The target is a glycosyl transferase family 28 C-terminal domain-containing protein from Gammaproteobacteria, and the chain used here may represent only one domain of it. The site combines a hydrophobic patch on its helices with a rim of charged side chains and polar loops.

The target sequence is: MILLLLGTNPYPFNRLLHAVDEWAKNNDQYIVAQTGHTPTDNVSIECHDFVDYSQIIEWIKQAEIVICQGGFGSIKDCIKYNKSIIAVPRNPEYNECQDSQIELVEALAEEGRIIPLYDVENLHDVIKQAVKFSPPESMISEIPVLVADTINEYIGLASK

The starting design is a helical minibinder of 64 residues: QLRELLSRLSPEVREELEEIVRSNDDPNDAFWDVMFVIADNVRDDDDFTQRIFRGLYRLFRRAQ

Folding the sequences together gives this model.
């Protein structure tokens, strides 16, 4: 099973949904999509707009590959279960979000945590790569002390 | 900007972040653990989580 997660972002992600639906027409693969606010009127894959969080986790556990919108809320759940993850950043220039997800997806890709997909025309090649992908047992790498100090300062200032 | 965003987190979330920072044996683990906690707490707010990430990650990049 391939799981497609568009999340609950109020902006539609038509670019990704339509690319996956088109891909499915030429590949004999069971796909389940959680689509949120993205319209599904002419989509042939199995779509569910909103489901309980427990259902999302069950689908993540079942999936061999997760195609995931580039929000960290969606991606983190897939990381927790050591899934092969294709992450597709939303872009405000396409009316897909308010804040671009490119920088997050690049950071996760650099850490070796996900496989990025920037141009949906490459979907087939990226799915083939994802079949071979084995995420590291630990997906955590080093953060500079400066970030820790900033969080400490903020927590101290935000205390009552 | 980042301070304003972080001030919107509940006292329980802030206490959890303090524990992550206090027990920081590996700063990189702390960064992603902080992001995991924030994302779990503000479910269904993609743009808020992205703004937090952007602020923290840019500080990380400047330190390099």
């Amino acid at each position: 099973m391939i799981l497609l997660l568009l999340g609950t972002n109020p902006y539609p992600f038509n670019r990704l949904l339509h690319a996956v639906d088109e891909w499915a027409k030429n590949n004999d693969q069971y796909i389940v999509a959680q689509t949120g606010h993205t319209p599904t009127d002419n989509v042939s894959i199995e779509c569910h707009d909103f489901v309980d969080y427990s259902q999302i986790i069950e689908w993540i556990k079942q999936a061999e590959i997760v195609i995931c919108q580039g929000g960290f809320g969606s991606i983190k759940d897939c990381i927790k279960y050591n899934k092969s993850i294709i992450a597709v950043p939303r872009n405000p220039e396409y009316n897909e979000c308010q804040d671009s997800q490119i920088e997050l997806v690049e950071a996760l890709a650099e850490e070796g945590r996900i496989i990025p997909l920037y141009d949906v025309e490459n979907l087939h090649d990226v799915i083939k790569q994802a079949v071979k992908f084995s995420p590291p047992e630990s997906m955590i790498s080093e953060i500079p002390v400066l970030v820790a100090d900033t969080i400490n300062e903020y927590i101290g200032l935000a205390s009552k | 900007q980042l301070r304003e965003l972080l001030s919107r987190l509940s006292p329980e979330v802030r206490e959890e972040l303090e524990e992550i920072v206090r027990s920081n044996d590996d700063p990189n683990d702390a960064f992603w653990d902080v992001m995991f906690v924030i994302a779990d707490n503000v479910r269904d707010d993609d743009d808020f989580t992205q703004r937090i990430f952007r602020g923290l990650y840019r500080l990380f990049r400047r330190a390099q």

At the outset, the binder's third helix lays W32, M35, F36 and A39 around target F72. Its fourth helix offers D46, D47, Q50, R51 and R54 to the polar region around target N9 and Q98 to Q101, while further contacts reach the target's C-terminal stretch. All structures and changes in binding described here are computed by a model that evaluates predicted interfaces, and none is measured.

The first candidate combines D40E and D47E, and predicted binding is stronger. On helix 3, E40 keeps the salt bridge to target K76 but not that to K80. On helix 4, E47 retains the hydrogen bond to the backbone of target D99 and adds bonds to N9 and the Q98 backbone. Glutamate's longer reach may suit these loops, although neither substitution is tested alone. Both are carried forward in the current lead.

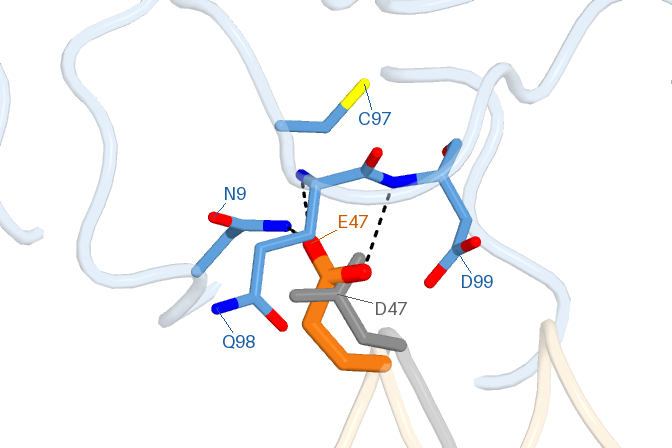
D47E beside target N9, C97, Q98 and D99, with the old side chain gray, the new one orange and target residues blue. Each close-up shows one of several predicted models, with close polar atoms joined by dashes; the text follows the consensus of the predictions, so the two can differ.

With D26S and A39M, predicted affinity falls sharply. Binder D26, in a loop, only grazes target I140, whereas A39 rests against target F72 and K76. Methionine may be too bulky there, but the candidate cannot be placed reliably enough to tell.

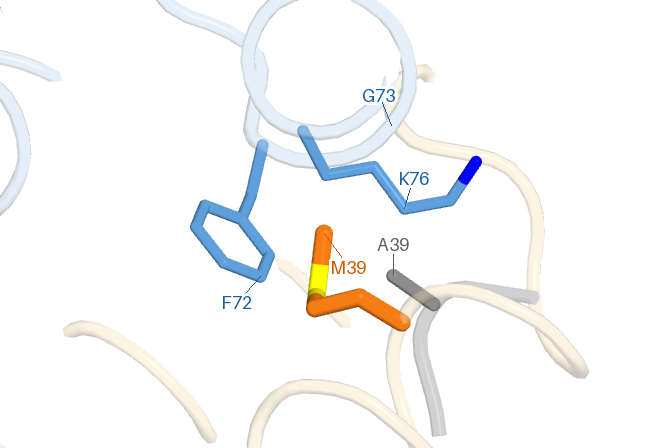
A39M overlaid on the earlier pose, near target F72, G73 and K76.

N28K, Q50L and L59I together leave predicted binding about the same and are not retained. K28 touches target E111 without the former hydrogen bond, L50 trades a bond to the target S100 backbone for packing on D99, Q101 and L104, and I59 gives up target T150 and Y154. Gains and losses may cancel.

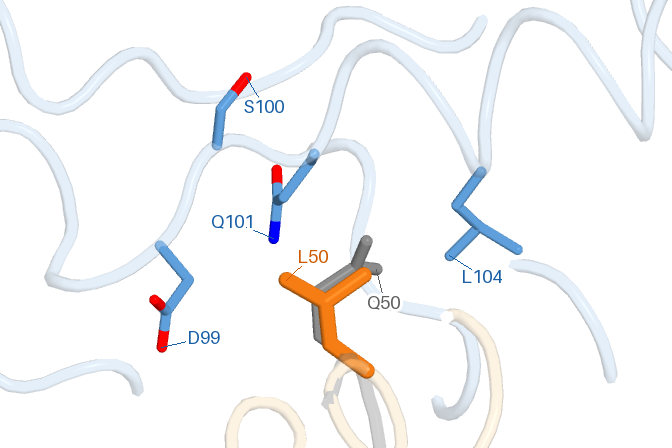
Q50L among target D99, S100, Q101 and L104, with the old binder overlaid on the new pose.

The pair D29E and T49I comes out ahead in the prediction and joins the current lead. On helix 3, E29 loses faint contacts with target M139 and I143, while I49 on helix 4 brushes target G73 as well as F72. A nonpolar neighbour may suit that ring, and both new residues favor helices, but such light contacts do not explain the gain.

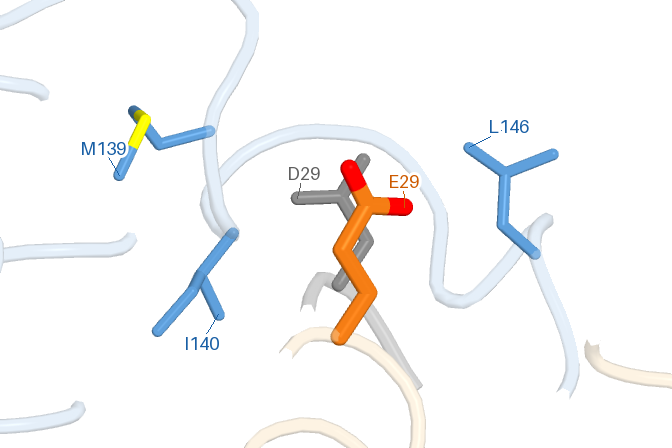
D29E with target M139, I140 and L146.

When I20L and R54W are introduced, the modelled interface deteriorates markedly. Binder position 20 has no stable contact in either form. W54 lies against target E103 but cannot reproduce arginine's salt bridge to D99; the binder also shifts, and its W32 parts from target L104. This acidic edge probably suits a cation better than a large aromatic ring.

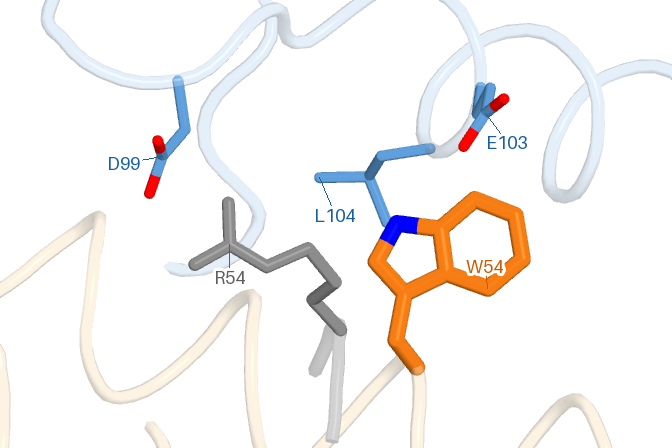
R54W beside target D99, E103 and L104.

R22E with F53W gives weaker predicted binding. Binder position 22, on helix 2, stays off the interface, and W53 meets the same target residues as phenylalanine did: E103, L104 and A107. The larger ring may fit less well, or the charge reversal may affect the binder itself; the contacts do not decide between these.

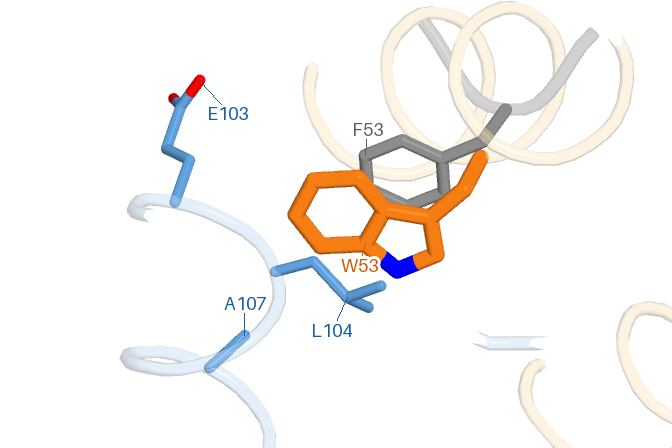
F53W against target E103, L104 and A107.

A candidate carrying E18K, I20Y and M35S comes out far behind in the prediction, with no dependable binding geometry. Of the replaced residues, only M35 consistently engages the target in the current lead, at F72. Exchanging that hydrophobic cover for a small hydroxyl is a plausible cause.

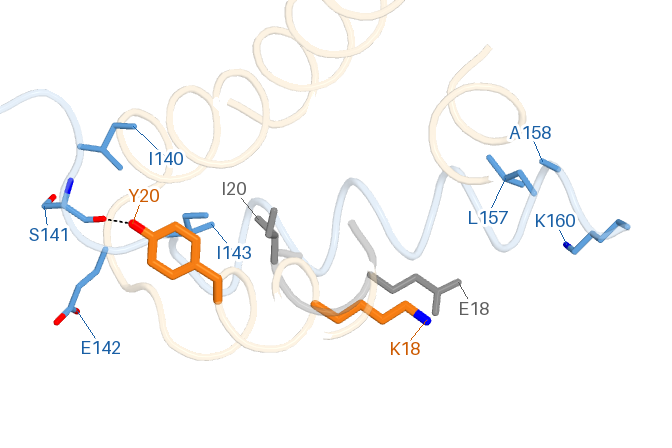
E18K and I20Y with target I140 to I143, L157, A158 and K160.

For N24S, E29Q and W32R, predicted binding is much weaker, and the binder's placement is uncertain. Binder N24 and E29 have no lasting partners, but W32 spans target F72, L104, A107, L108, E111 and R113. Arginine would bring a charge onto this largely hydrophobic surface, making W32R the likeliest cause.

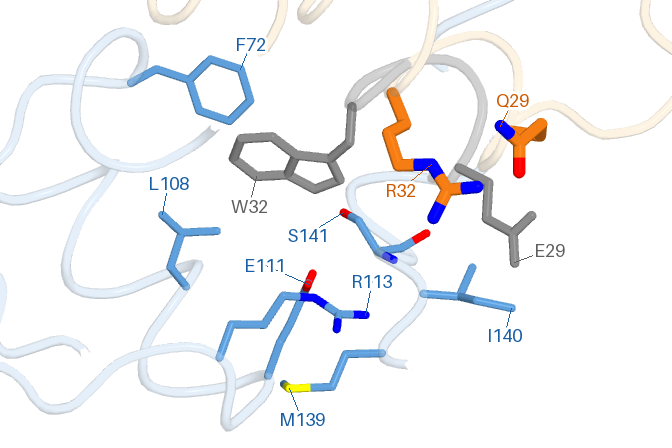
W32R and E29Q near target F72, L108, E111, R113 and M139 to S141.

Next come R3D, Q50I and A63L, and predicted affinity rises. Near the binder's ends, D3 only skims target Y154, and L63 skims L146 and V147. I50 replaces glutamine's hydrogen bond to the target S100 backbone with packing against L104, possibly extending the hydrophobic patch. Leucine made a similar contact earlier without net benefit, so side-chain shape or the accompanying substitutions may matter. All three enter the current lead.

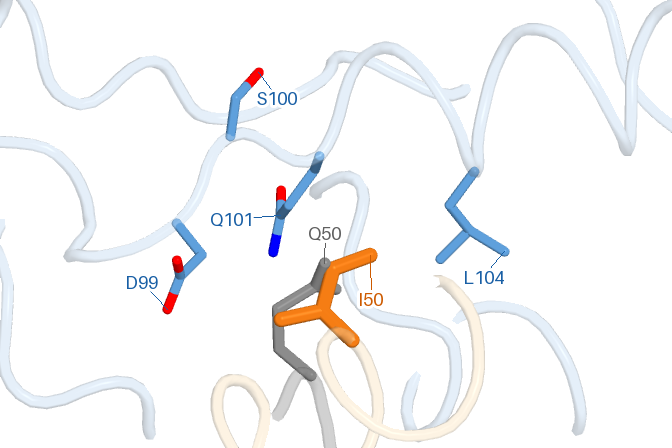
Q50I beside target D99, S100, Q101 and L104.

On adding E18Y, V21W and M35Y, the modelled interface deteriorates severely. The helix 2 substitutions forfeit contacts with target L157, I151 and N152. Y35 still meets target F72, but the binder moves, separating its W32 from F72 and its D46 from target N9. The added aromatic bulk may be incompatible with the previous seating.

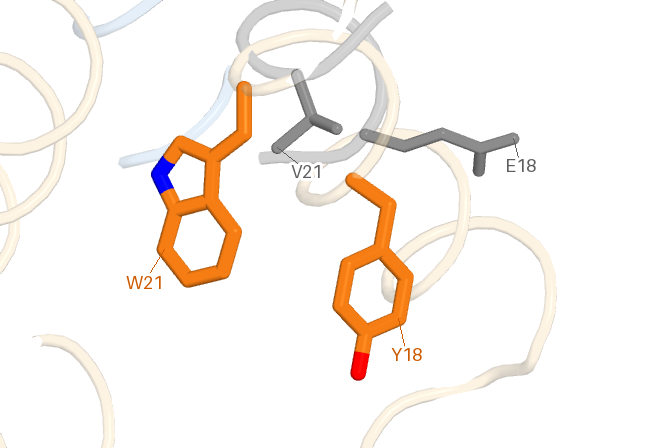
E18Y and V21W, with the old binder overlaid on the new pose and no target residue near enough to draw.

L17I and V34I make no appreciable difference to predicted affinity, and the current lead stands. I17 loses leucine's contact with target I155, while binder position 34 has no stable partner before or after. That peripheral contact appears dispensable.

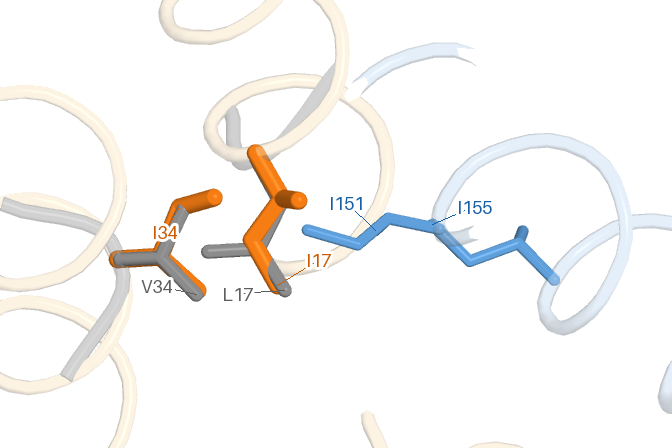
L17I and V34I with target I151 and I155.

With L59I and F60L, near the end of helix 4, the modelled interface improves, and both are kept. L59 had rested on target T150 and Y154, and F60 on V147, yet neither replacement holds a persistent contact. The contacts leave the gain unexplained, although they suggest that this part of the target is not essential.

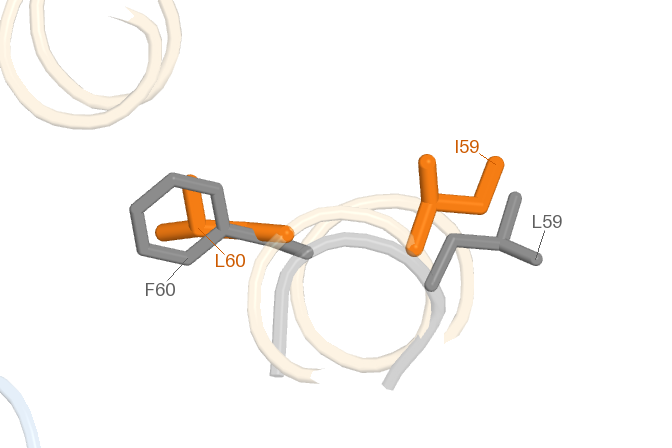
L59I and F60L, with the old binder overlaid on the new pose and no target residue within drawing range.

The combination E19A, A39S and R54W falls far behind in the prediction and yields no trustworthy complex. Binder E19 has no regular target partner, but A39 sits against target F72 and K76, where a hydroxyl may be unwelcome. R54 now forms salt bridges with both target D99 and E103, which tryptophan cannot supply. Either interface substitution could be responsible.

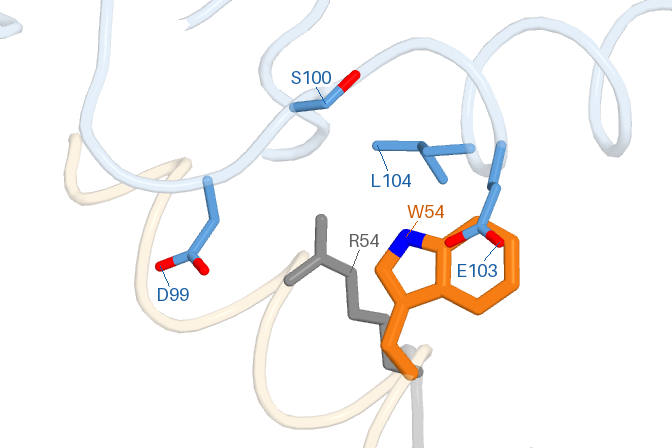
R54W overlaid on the earlier pose, near target D99, S100, E103 and L104.

After L17I and D25P, predicted binding is essentially unchanged, and neither is adopted. These helix 2 and loop positions make no sustained target contact in either form, consistent with their tolerance.

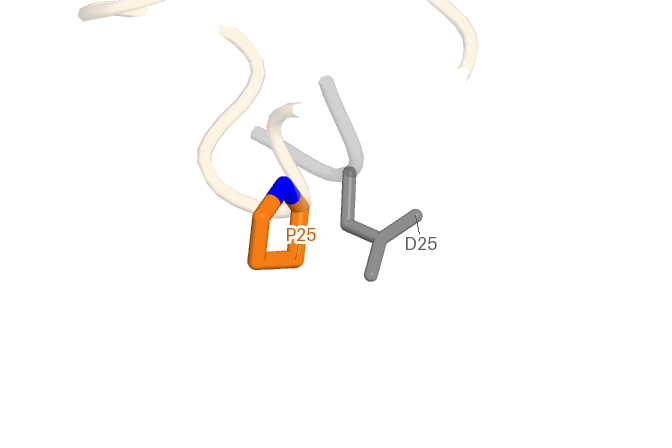
D25P, with no target residue close enough to show.

F36V, A39M and E47K make predicted affinity fall steeply, leaving the bound arrangement unresolved. Valine would shorten the reach of binder position 36 toward target K76 and K80, and methionine might crowd target F72. Lysine cannot accept the hydrogen bonds that E47 makes with the target Q98 and D99 backbone, even though its charge complements D99. Their separate effects are unknown.

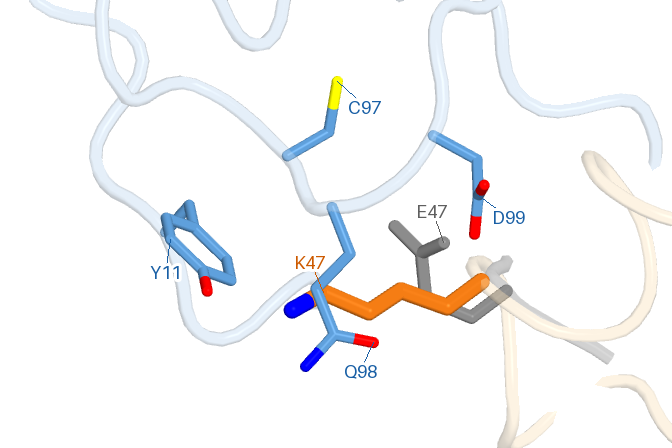
E47K overlaid on the earlier pose, beside target Y11, C97, Q98 and D99.

A candidate with V13T and L17I draws level in the prediction and is set aside. Neither helix 2 position engages the target steadily. Elsewhere, binder F36 exchanges target K80 for F72 and I79 without evident consequence.

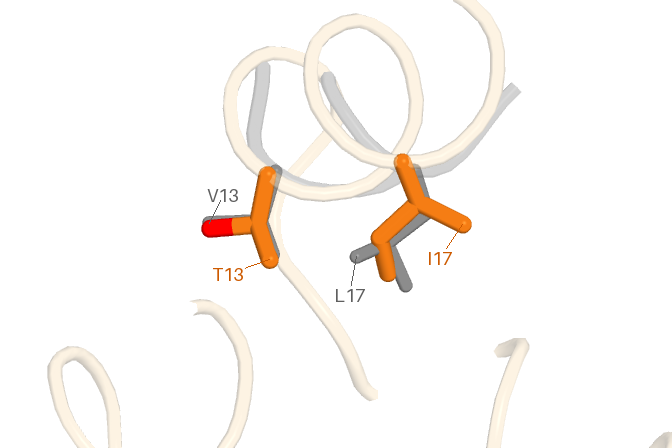
L17I and V13T, with no target residue near enough to appear.

Under E15M, M35V and F53M, predicted binding becomes far weaker, and no credible placement emerges. Binder E15 lies outside the interface, whereas M35 covers target F72 and F53 covers target E103, L104 and A107. Both interface replacements remain hydrophobic, which suggests that length and shape matter as well.

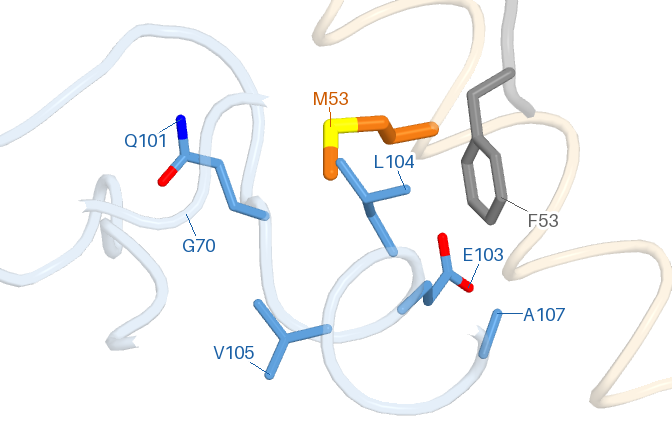
F53M overlaid on the earlier pose, with target residues including E103, L104 and A107.

D33A and R54K hold predicted affinity roughly constant, so the current lead remains. Binder position 33 has no stable partner either way. K54 hydrogen-bonds to the target S100 backbone in place of arginine's salt bridges to D99 and E103. Those particular bridges thus seem replaceable when the side chain stays flexible and positive.

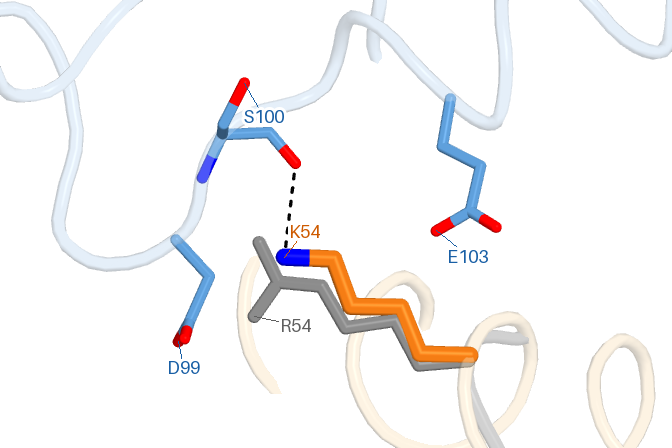
R54K near target D99, S100 and E103, with the old binder overlaid on the new pose.

With E15W, E16F and D46Y, the modelled interface deteriorates greatly, and the binder has no well-defined position. The two helix 2 glutamates lack firm target contacts, but D46 hydrogen-bonds to target N9, Q69 and Q101. Tyrosine probably cannot fit this polar niche, although exposed aromatics on helix 2 may also contribute.

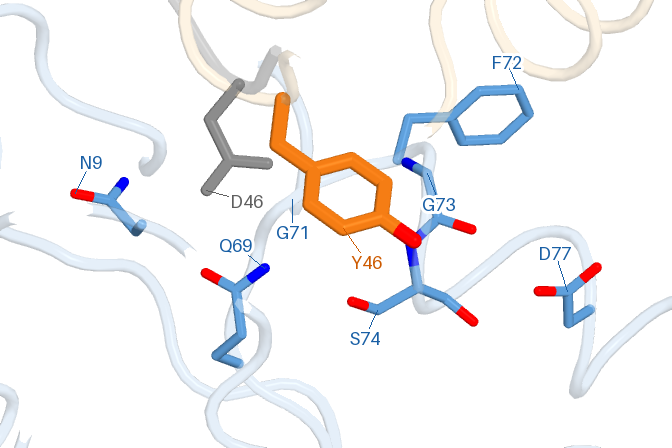
D46Y overlaid on the earlier pose, among target N9, Q69, G71 to S74 and D77.

The best design overall carries R3D, D29E, D40E, D47E, T49I, Q50I, L59I, F60L and A63L. Its interface is predicted with confidence, and its predicted binding is far stronger than that of the starting design.

Its sequence is: QLDELLSRLSPEVREELEEIVRSNDDPNEAFWDVMFVIAENVRDDDEFIIRIFRGLYRILRRLQ

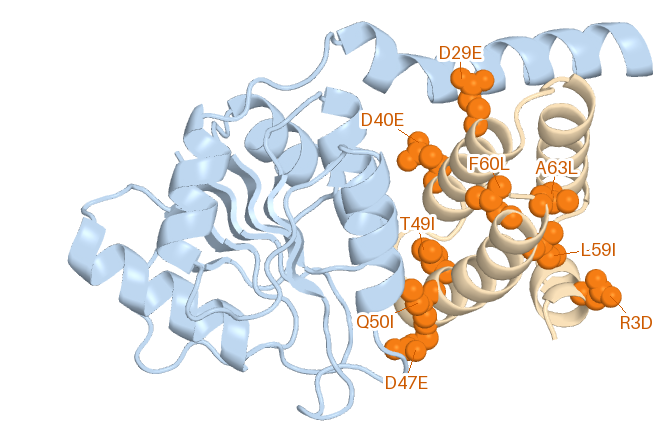
The final complex, with the target pale blue, the binder pale orange and side chains that differ from the start as orange spheres.

Taken together, the predictions favor a binder that engages this target through helices 3 and 4, with a closely fitted hydrophobic centre. Aromatic W32 and F53, flexible M35, small A39 and branched I50 cover the patch formed by target F72, L104, A107 and L108. Beside them, binder F36 and acidic E40 meet target K76 and K80. The polar rim is best served in the models by carboxylates at binder positions 46 and 47, as hydrogen-bond acceptors, and by positive side chains at 51 and 54 near target D99 and E103.

Because every candidate carries several substitutions, preferences at single positions remain inferences. With that caution, the predictions disfavor a charge at binder position 32, replacing M35, A39 or F53, a bulky aromatic at 46 or 54, and possibly a smaller residue at 36 or a charge reversal at 47. They tolerate conservative substitutions away from the interface and the loss of several contacts with the target's C-terminal stretch, provided the hydrophobic centre and its polar anchors stay in place.